Q: The target is UPF0102 protein C4562_06755 from an Actinomycetota bacterium, perhaps one domain of it. The binder is a nanobody, and both chains are numbered sequentially. What does the site look like?
Target sequence: MINKELGKQGEAMACLLLKRQGFSILCRNYANRIGEIDVIAKKGNTLVFCEVKTRNNTNYGQPFEAVSSHKQKTINRLALMFLQRHPELLDYEIRFDVVSILFNGKKHNIFHIENAF
Starting nanobody sequence: DVQLVESGGGLVNPGGSLRLSCAASGRTFSDLSMGWFRQAPGKEREFVVAIDWDGNTFDAVSLEGRFTISRDNAKNTVYLQINSLRPEDTAVYYCASIRRRHAVLLAIPGARDYWGQGTLVTVSS

Backbone model:
Amino acid sequence: MINKELGKQGEAMACLLLKRQGFSILCRNYANRIGEIDVIAKKGNTLVFCEVKTRNNTNYGQPFEAVSSHKQKTINRLALMFLQRHPELLDYEIRFDVVSILFNGKKHNIFHIENAF
Amino acid sequence: DVQLVESGGGLVNPGGSLRLSCAASGRTFSDLSMGWFRQAPGKEREFVVAIDWDGNTFDAVSLEGRFTISRDNAKNTVYLQINSLRPEDTAVYYCASIRRRHAVLLAIPGARDYWGQGTLVTVSS
């Protein structure tokens, strides 16, 4: 599975995971010239900006890489832009989450890390 | 509840450096995200940089990394290091805080809970 298609599949799986947890998906692929936030979702008074990471790896036990400092700053800038356009969400508790999906042959594992950064 | 007092302003030469301090008094310093704003004559107050509870920082893109924030929780103080000073950096610098975890929230208009009185930085020519 090529990386672009793996990423699309991973994003769809992350959205399903969030929906099962009771989240409403507000936006997918919120993007401009500086970058992209993969999923924006809310539940109750919580607003989540979610990064989705996928890996197709046959090596057992290899950890996912953390979101880089640079990527964290990019996501924060995009989150600011989103919040400026949605003032009704300013009082929400915000979170920056990571959903990591490891594909291993016919199996996959999903890891949801709340408050990843 | 919280009082913020800035210090360290003054007259500096272009290309120089300056370190501003903001001492917080009151209780819950560890529950504050802290930040710096500035207001040049005739301009609106603008966001400079912020630091959250965990030490993660968020800065204004236009300032090109010349402004570095740090915090010392033992002294209830945040600092602003300003490098490569330019005449356009002349402004009153304000410390601000919010009782929310993420530094990015300080950049949102109307979100700040507490403000200092400001300290003047003048960059001579």
């Amino acid at each position: 599975m090529i990386n672009k298609e793996l990423g699309k599949q991973g994003e769809a799986m992350a959205c399903l995971l969030l929906k099962r947890q009771g989240f409403s998906i507000l936006c997918r692929n919120y993007a401009n010239r500086i970058g992209e936030i993969d999923v924006i979702a809310k539940k109750g008074n919580t607003l989540v900006f979610c990064e989705v990471k996928t890996r197709n790896n046959t090596n057992y036990g290899q950890p996912f890489e953390a979101v880089s400092s640079h990527k964290q700053k990019t996501i924060n800038r995009l989150a600011l832009m989103f919040l400026q356009r949605h003032p009704e969400l300013l009082d929400y508790e915000i979170r920056f989450d990571v959903v990591s999906i490891l594909f291993n042959g016919k199996k996959h594992n999903i890891f949801h890390i709340e408050n990843a950064f | 509840d919280v009082q913020l007092v800035e210090s360290g302003g003054g007259l500096v030469n272009p290309g120089g450096s300056l370190r501003l301090s903001c001492a917080a008094s009151g209780r819950t310093f560890s529950d504050l995200s802290m930040g710096w704003f500035r207001q040049a004559p005739g301009k609106e107050r603008e966001f400079v940089v912020a630091i959250d509870w965990d030490g993660n920082t968020f800065d204004a893109v236009s300032l090109e990394g010349r402004f570095t924030i740090s915090r010392d929780n033992a002294k209830n103080t945040v600092y602003l290091q300003i490098n490569s000073l330019r005449p356009e950096d002349t402004a009153v610098y304000y410390c601000a805080s919010i009782r929310r975890r993420h530094a990015v929230l300080l950049a949102i208009p109307g979100a700040r809970d507490y403000w200092g009185q400001g300290t003047l930085v003048t960059v001579s020519s």

A: The site is a greasy patch with a polar rim. Target helices supply N76, R77, L80, L83 and L90, strands supply E93, I94 and F96, and loops supply D91, Y92, N115 and F117. All structures here are modelled, and whether a swap helps, hurts or leaves binding alone is a computed judgement, not a measurement.

In the starting model, the nanobody's F58 covers target N76, R77 and L80, while its D59 forms a salt bridge with target R77, which V61 also touches. From CDR3, V104, L105, A107 and I108 meet the target's leucines and I94. R100 and H102 hydrogen-bond to the target's backbone.

Q: The first trial makes two swaps, D59S in CDR2 and L105F in CDR3. How does it fare?

A: It badly underperforms the baseline in silico, so the start stays. D59 had paired with target R77 and L105 had rested on target I94; now the model settles on no reliable placement. Serine has no charge to offer R77, which probably hurts, but the trial can't separate that from the bulkier F105.

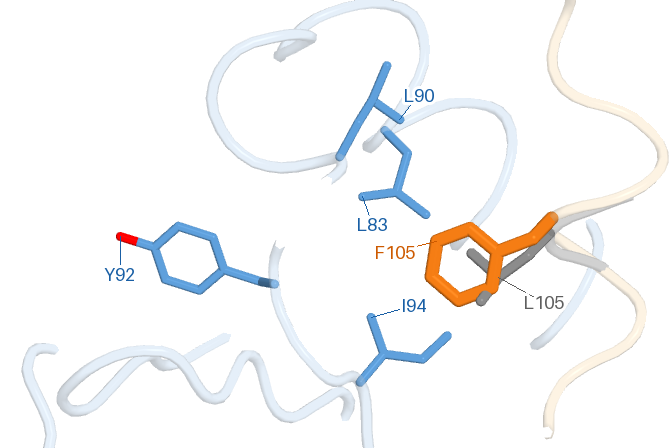
L105F, with the old side chain in gray, the new one in orange and the target's L83, L90, Y92 and I94 in blue. Only one of the repeated predictions is pictured each time, with dashes for its possible hydrogen bonds; a bond that most other predictions lack is treated as absent in the text.

Q: Next, W53R in CDR2, on the same baseline?

A: This is a better predicted binder, and it becomes the baseline. Neither W53 nor R53 has a steady contact with the target. Elsewhere, the nanobody's R101 gains a hydrogen bond to target N115, but nothing shows how R53 would cause that, so the gain is largely unexplained.

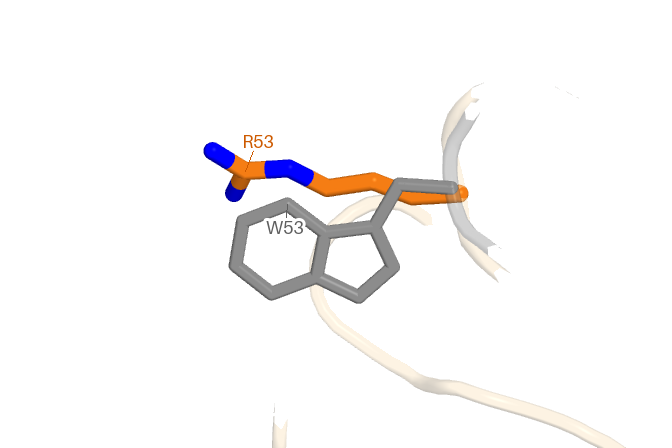
W53R in CDR2, with no target residue close enough to be drawn.

Q: What about D59E, R100N and I108V together?

A: The trio is predicted to be strongly damaging, and the baseline holds. D59 paired with target R77, R100 reached the backbone of target L90 and Y92, and I108 sat against target L80, L83 and L90. None of these contacts can be relied on now. Glutamate keeps the negative charge, whereas asparagine is shorter than arginine and uncharged, so the loss at 100 may matter; the trial doesn't isolate it.

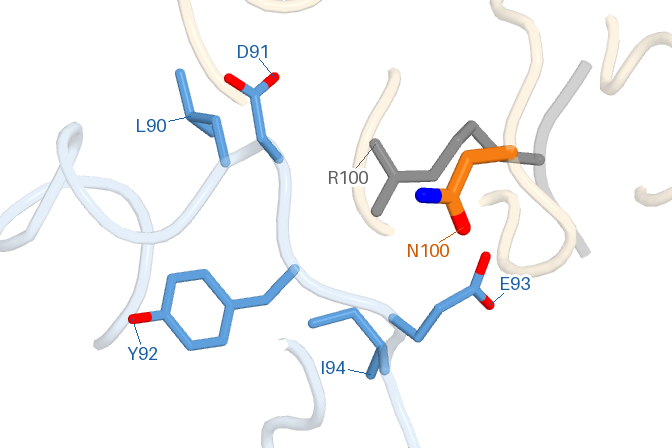
R100N in CDR3, near the target's L90, D91, Y92, E93 and I94.

Q: And F58E with R101N?

A: Predicted binding weakens sharply, so the baseline is kept. F58 had covered target N76, R77 and L80, and R101 had bonded to target N115. The new model has no dependable pose. A charged glutamate is likely a poor partner for L80, though R101N may share the blame.

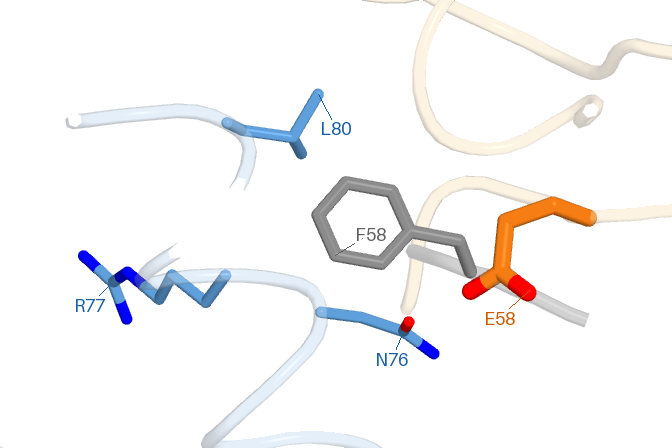
F58E in CDR2, near the target's N76, R77 and L80.

Q: N56K, alone in CDR2?

A: It is a poorer predicted binder, and the baseline stands. N56 made no steady contact, and K56 only grazes target Q72 and F117. A long, charged side chain seems to gain little from so light a touch.

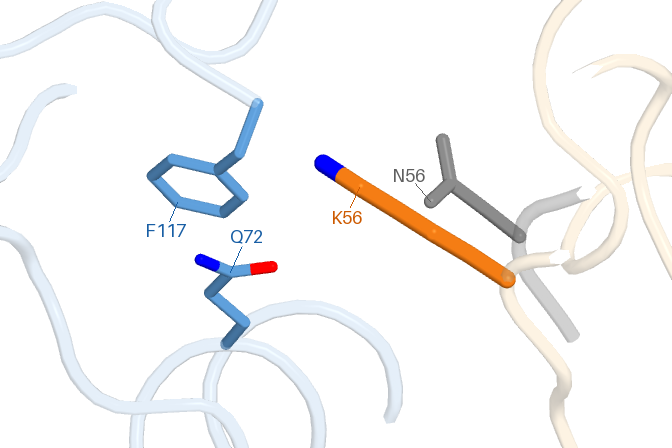
N56K in CDR2, near the target's Q72 and F117.

Q: F58M, a single swap at the CDR2 phenylalanine?

A: Affinity is expected to fall steeply, so F58 remains. Methionine is greasy too, yet the model loses its confident placement over target N76, R77 and L80. Since this swap stands alone, it suggests that greasiness is not enough here and that the flat aromatic ring matters.

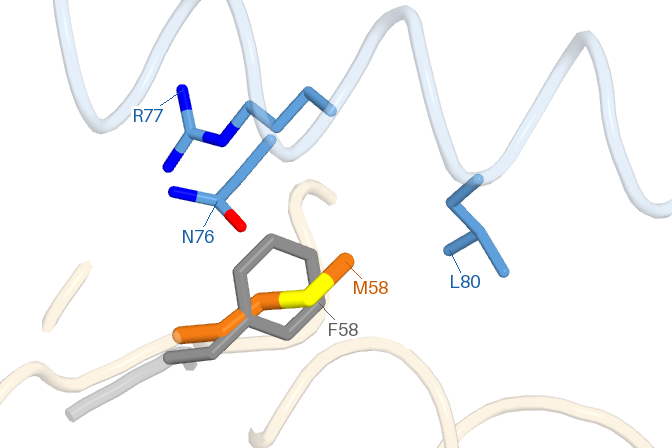
F58M in CDR2, near the target's N76, R77 and L80.

Q: A107Y in CDR3?

A: Far worse in silico than the baseline, which is retained. Small A107 rests against target L80; with tyrosine the predicted pose falls apart. The likeliest reason is size: there may be no room for a large ring.

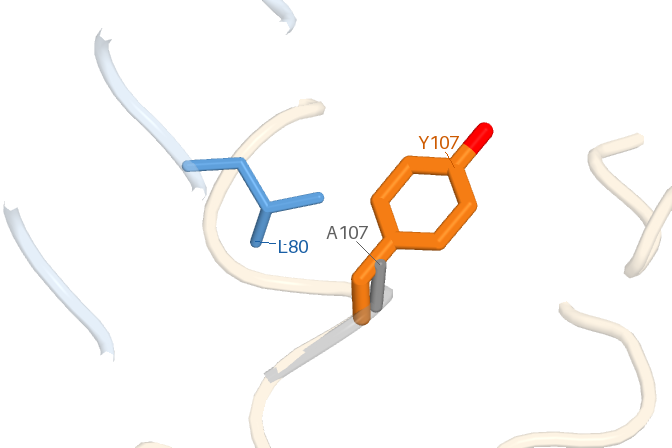
A107Y in CDR3, near the target's L80.

Q: A111L, further along CDR3?

A: The swap is predicted to strengthen binding, and it joins the baseline. Neither alanine nor leucine touches the target steadily at 111, so the contacts don't explain the gain.

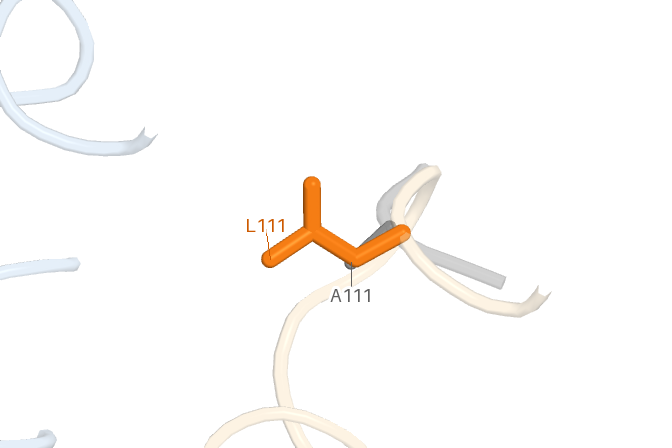
A111L in CDR3, with no target residue close enough to be drawn.

Q: N56K again, now with R53 and L111 in place?

A: This time it is predicted to be tolerated, roughly matching the baseline, which is left unchanged. K56 brushes target A116 and F117, again only lightly. The same swap scored poorly before, so its effect seems to depend on its surroundings.

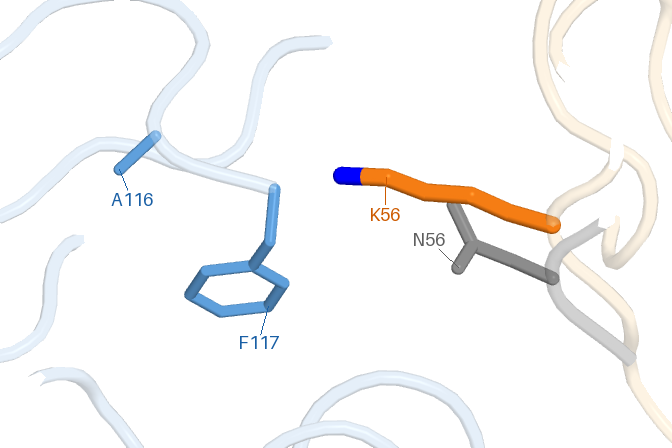
N56K in CDR2 on the newer baseline, near the target's A116 and F117.

Q: F58D together with V104H?

A: The pair is predicted to be severely damaging, and the baseline survives. F58 covered target N76, R77 and L80, and V104 touched N76 and L80; neither contact is modelled with confidence now. Both swaps put a more polar side chain near L80, a plausible cause, but their shares can't be split.

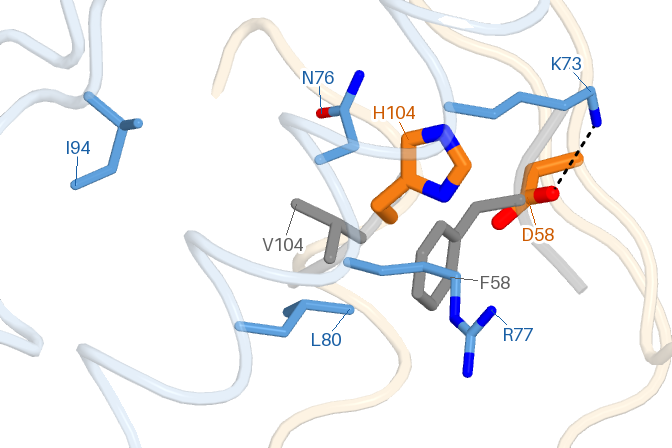
F58D and V104H, near the target's K73, N76, R77, L80 and I94.

Q: R101Q and R112L, both in CDR3?

A: Together they outperform the baseline in silico and are carried forward. R101 had bonded to target N115; Q101 bonds instead to the backbone of target Y92. L112, like R112, has no steady contact. The whole pose shifts: the nanobody's D54 now bonds to N115, N56 rests on F117 and H102 bonds to F117's backbone, while R100 loses its bonds to the backbone of L90 and Y92. With so much moving, neither swap earns the credit alone.

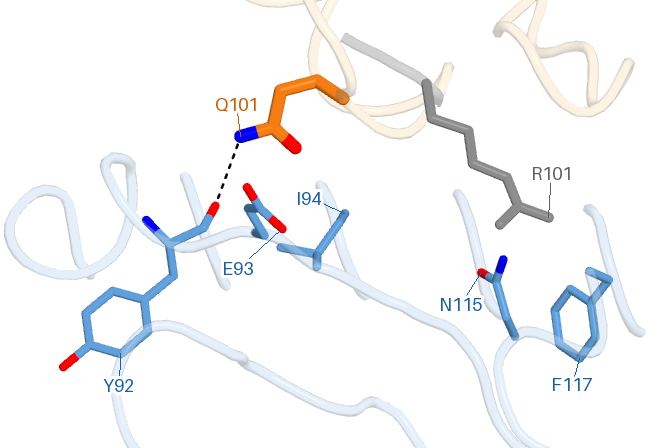
R101Q in CDR3, near the target's Y92, E93, I94, N115 and F117.

Q: N56K, I98N and Q101R at once?

A: The trio is expected to enhance affinity and becomes the baseline. K56 keeps N56's contact with target F117, and N98, like I98, touches nothing steadily. R101 swaps the bond to Y92 for one made by its own backbone to target E93, and it also lies against E93. The nanobody's R100 regains the backbone of L90 and Y92 and meets E93 too. Positive arginines beside a negative glutamate make sense, though D54 loses its bond to N115 and no single swap is isolated.

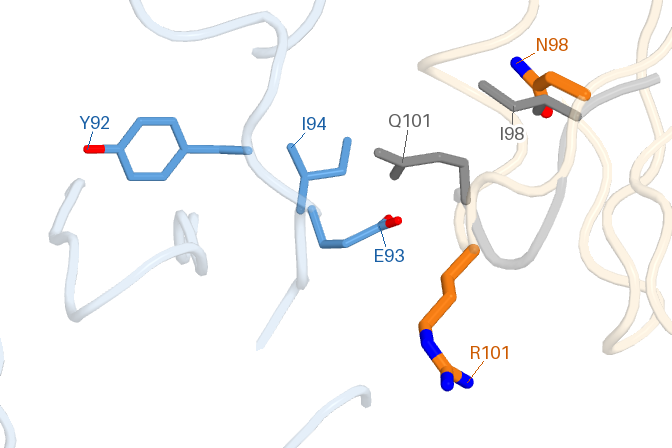
Q101R and I98N in CDR3, near the target's Y92, E93 and I94.

Q: R101K, which keeps the positive charge?

A: It is predicted to weaken binding, so R101 stays. K101 drops the contacts with target E93 and only skims L90 and D91. R100 also lets go of L90, Y92 and E93, and a new bond from K56 to target N115 doesn't make up for it. Charge alone appears insufficient at 101.

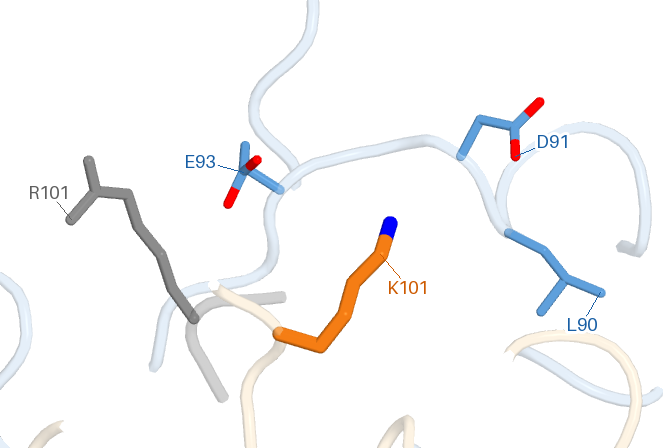
R101K in CDR3, near the target's L90, D91 and E93.

Q: I108Y in CDR3?

A: This one is a much poorer predicted binder, and the baseline keeps I108. Locally Y108 looks busier, touching target L80, L83, Q84 and L90 and bonding to L80's backbone. Yet R100 loses its contacts with L90, Y92 and E93, perhaps because the larger side chain disturbs the loop.

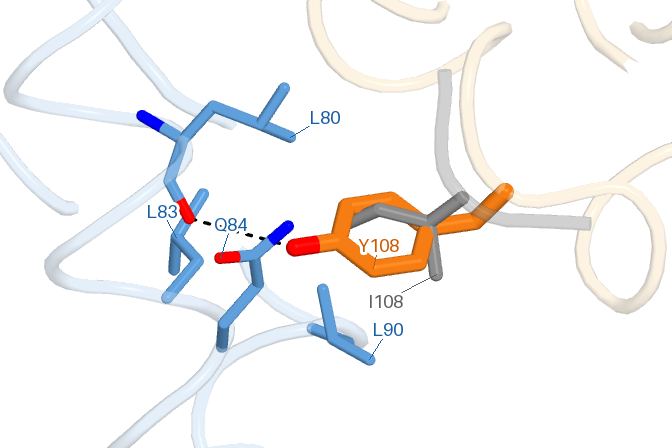
I108Y in CDR3, near the target's L80, L83, Q84 and L90.

Q: And F58N?

A: Predicted binding drops heavily, so F58 stays. N58 only skims target N76, losing R77 and L80. D59 turns to target K73, and R101 picks up L90 and D91, but R100 loses its contacts. Small, polar asparagine probably can't replace the phenylalanine's greasy cover.

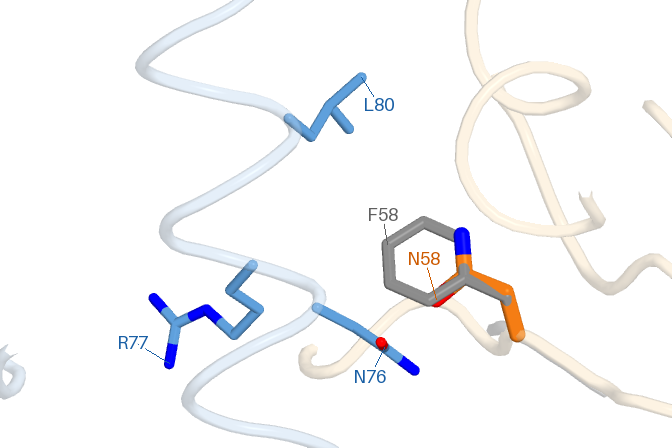
F58N in CDR2, near the target's N76, R77 and L80.

Q: Which design is best overall, then?

A: The one carrying W53R, N56K, I98N, A111L and R112L, with arginine back at 101. It is predicted to bind far better than the start.
Final nanobody sequence: DVQLVESGGGLVNPGGSLRLSCAASGRTFSDLSMGWFRQAPGKEREFVVAIDRDGKTFDAVSLEGRFTISRDNAKNTVYLQINSLRPEDTAVYYCASNRRRHAVLLAIPGLLDYWGQGTLVTVSS

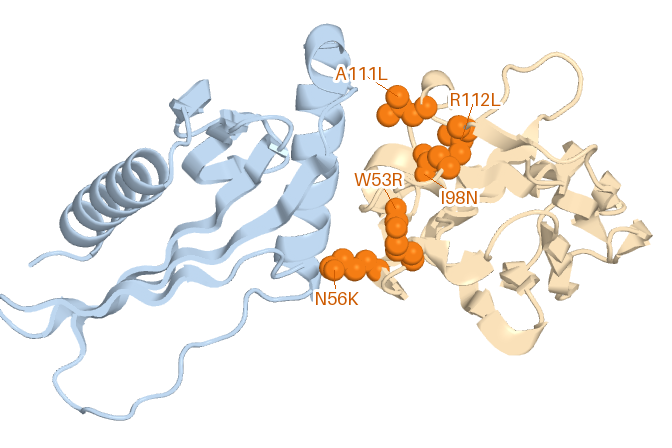
The whole final complex, target pale blue and nanobody pale orange, with side chains that differ from the start as orange spheres.

Q: So what does this target want from a binder?

A: The predictions favor a phenylalanine at 58 over target N76, R77 and L80: methionine and asparagine each fail alone, and the acidic swaps fail in company. They favor aspartate at 59 facing target R77, though serine and glutamate were tried only alongside other swaps.

In CDR3, they favor arginine at 100 for the backbone of L90, D91 and Y92 and for acidic E93. At 101 arginine beats lysine in the final setting, though glutamine was part of an earlier gain. Against the target's greasy patch, keep 107 small and 108 greasy but not bulky; valine at 104 and leucine at 105 also fit, on less certain evidence.

Avoid polar side chains over L80 and large rings at 107 or 108. Lysine at 56 depends on context, and the gains from W53R and A111L, away from the contacts, remain unexplained.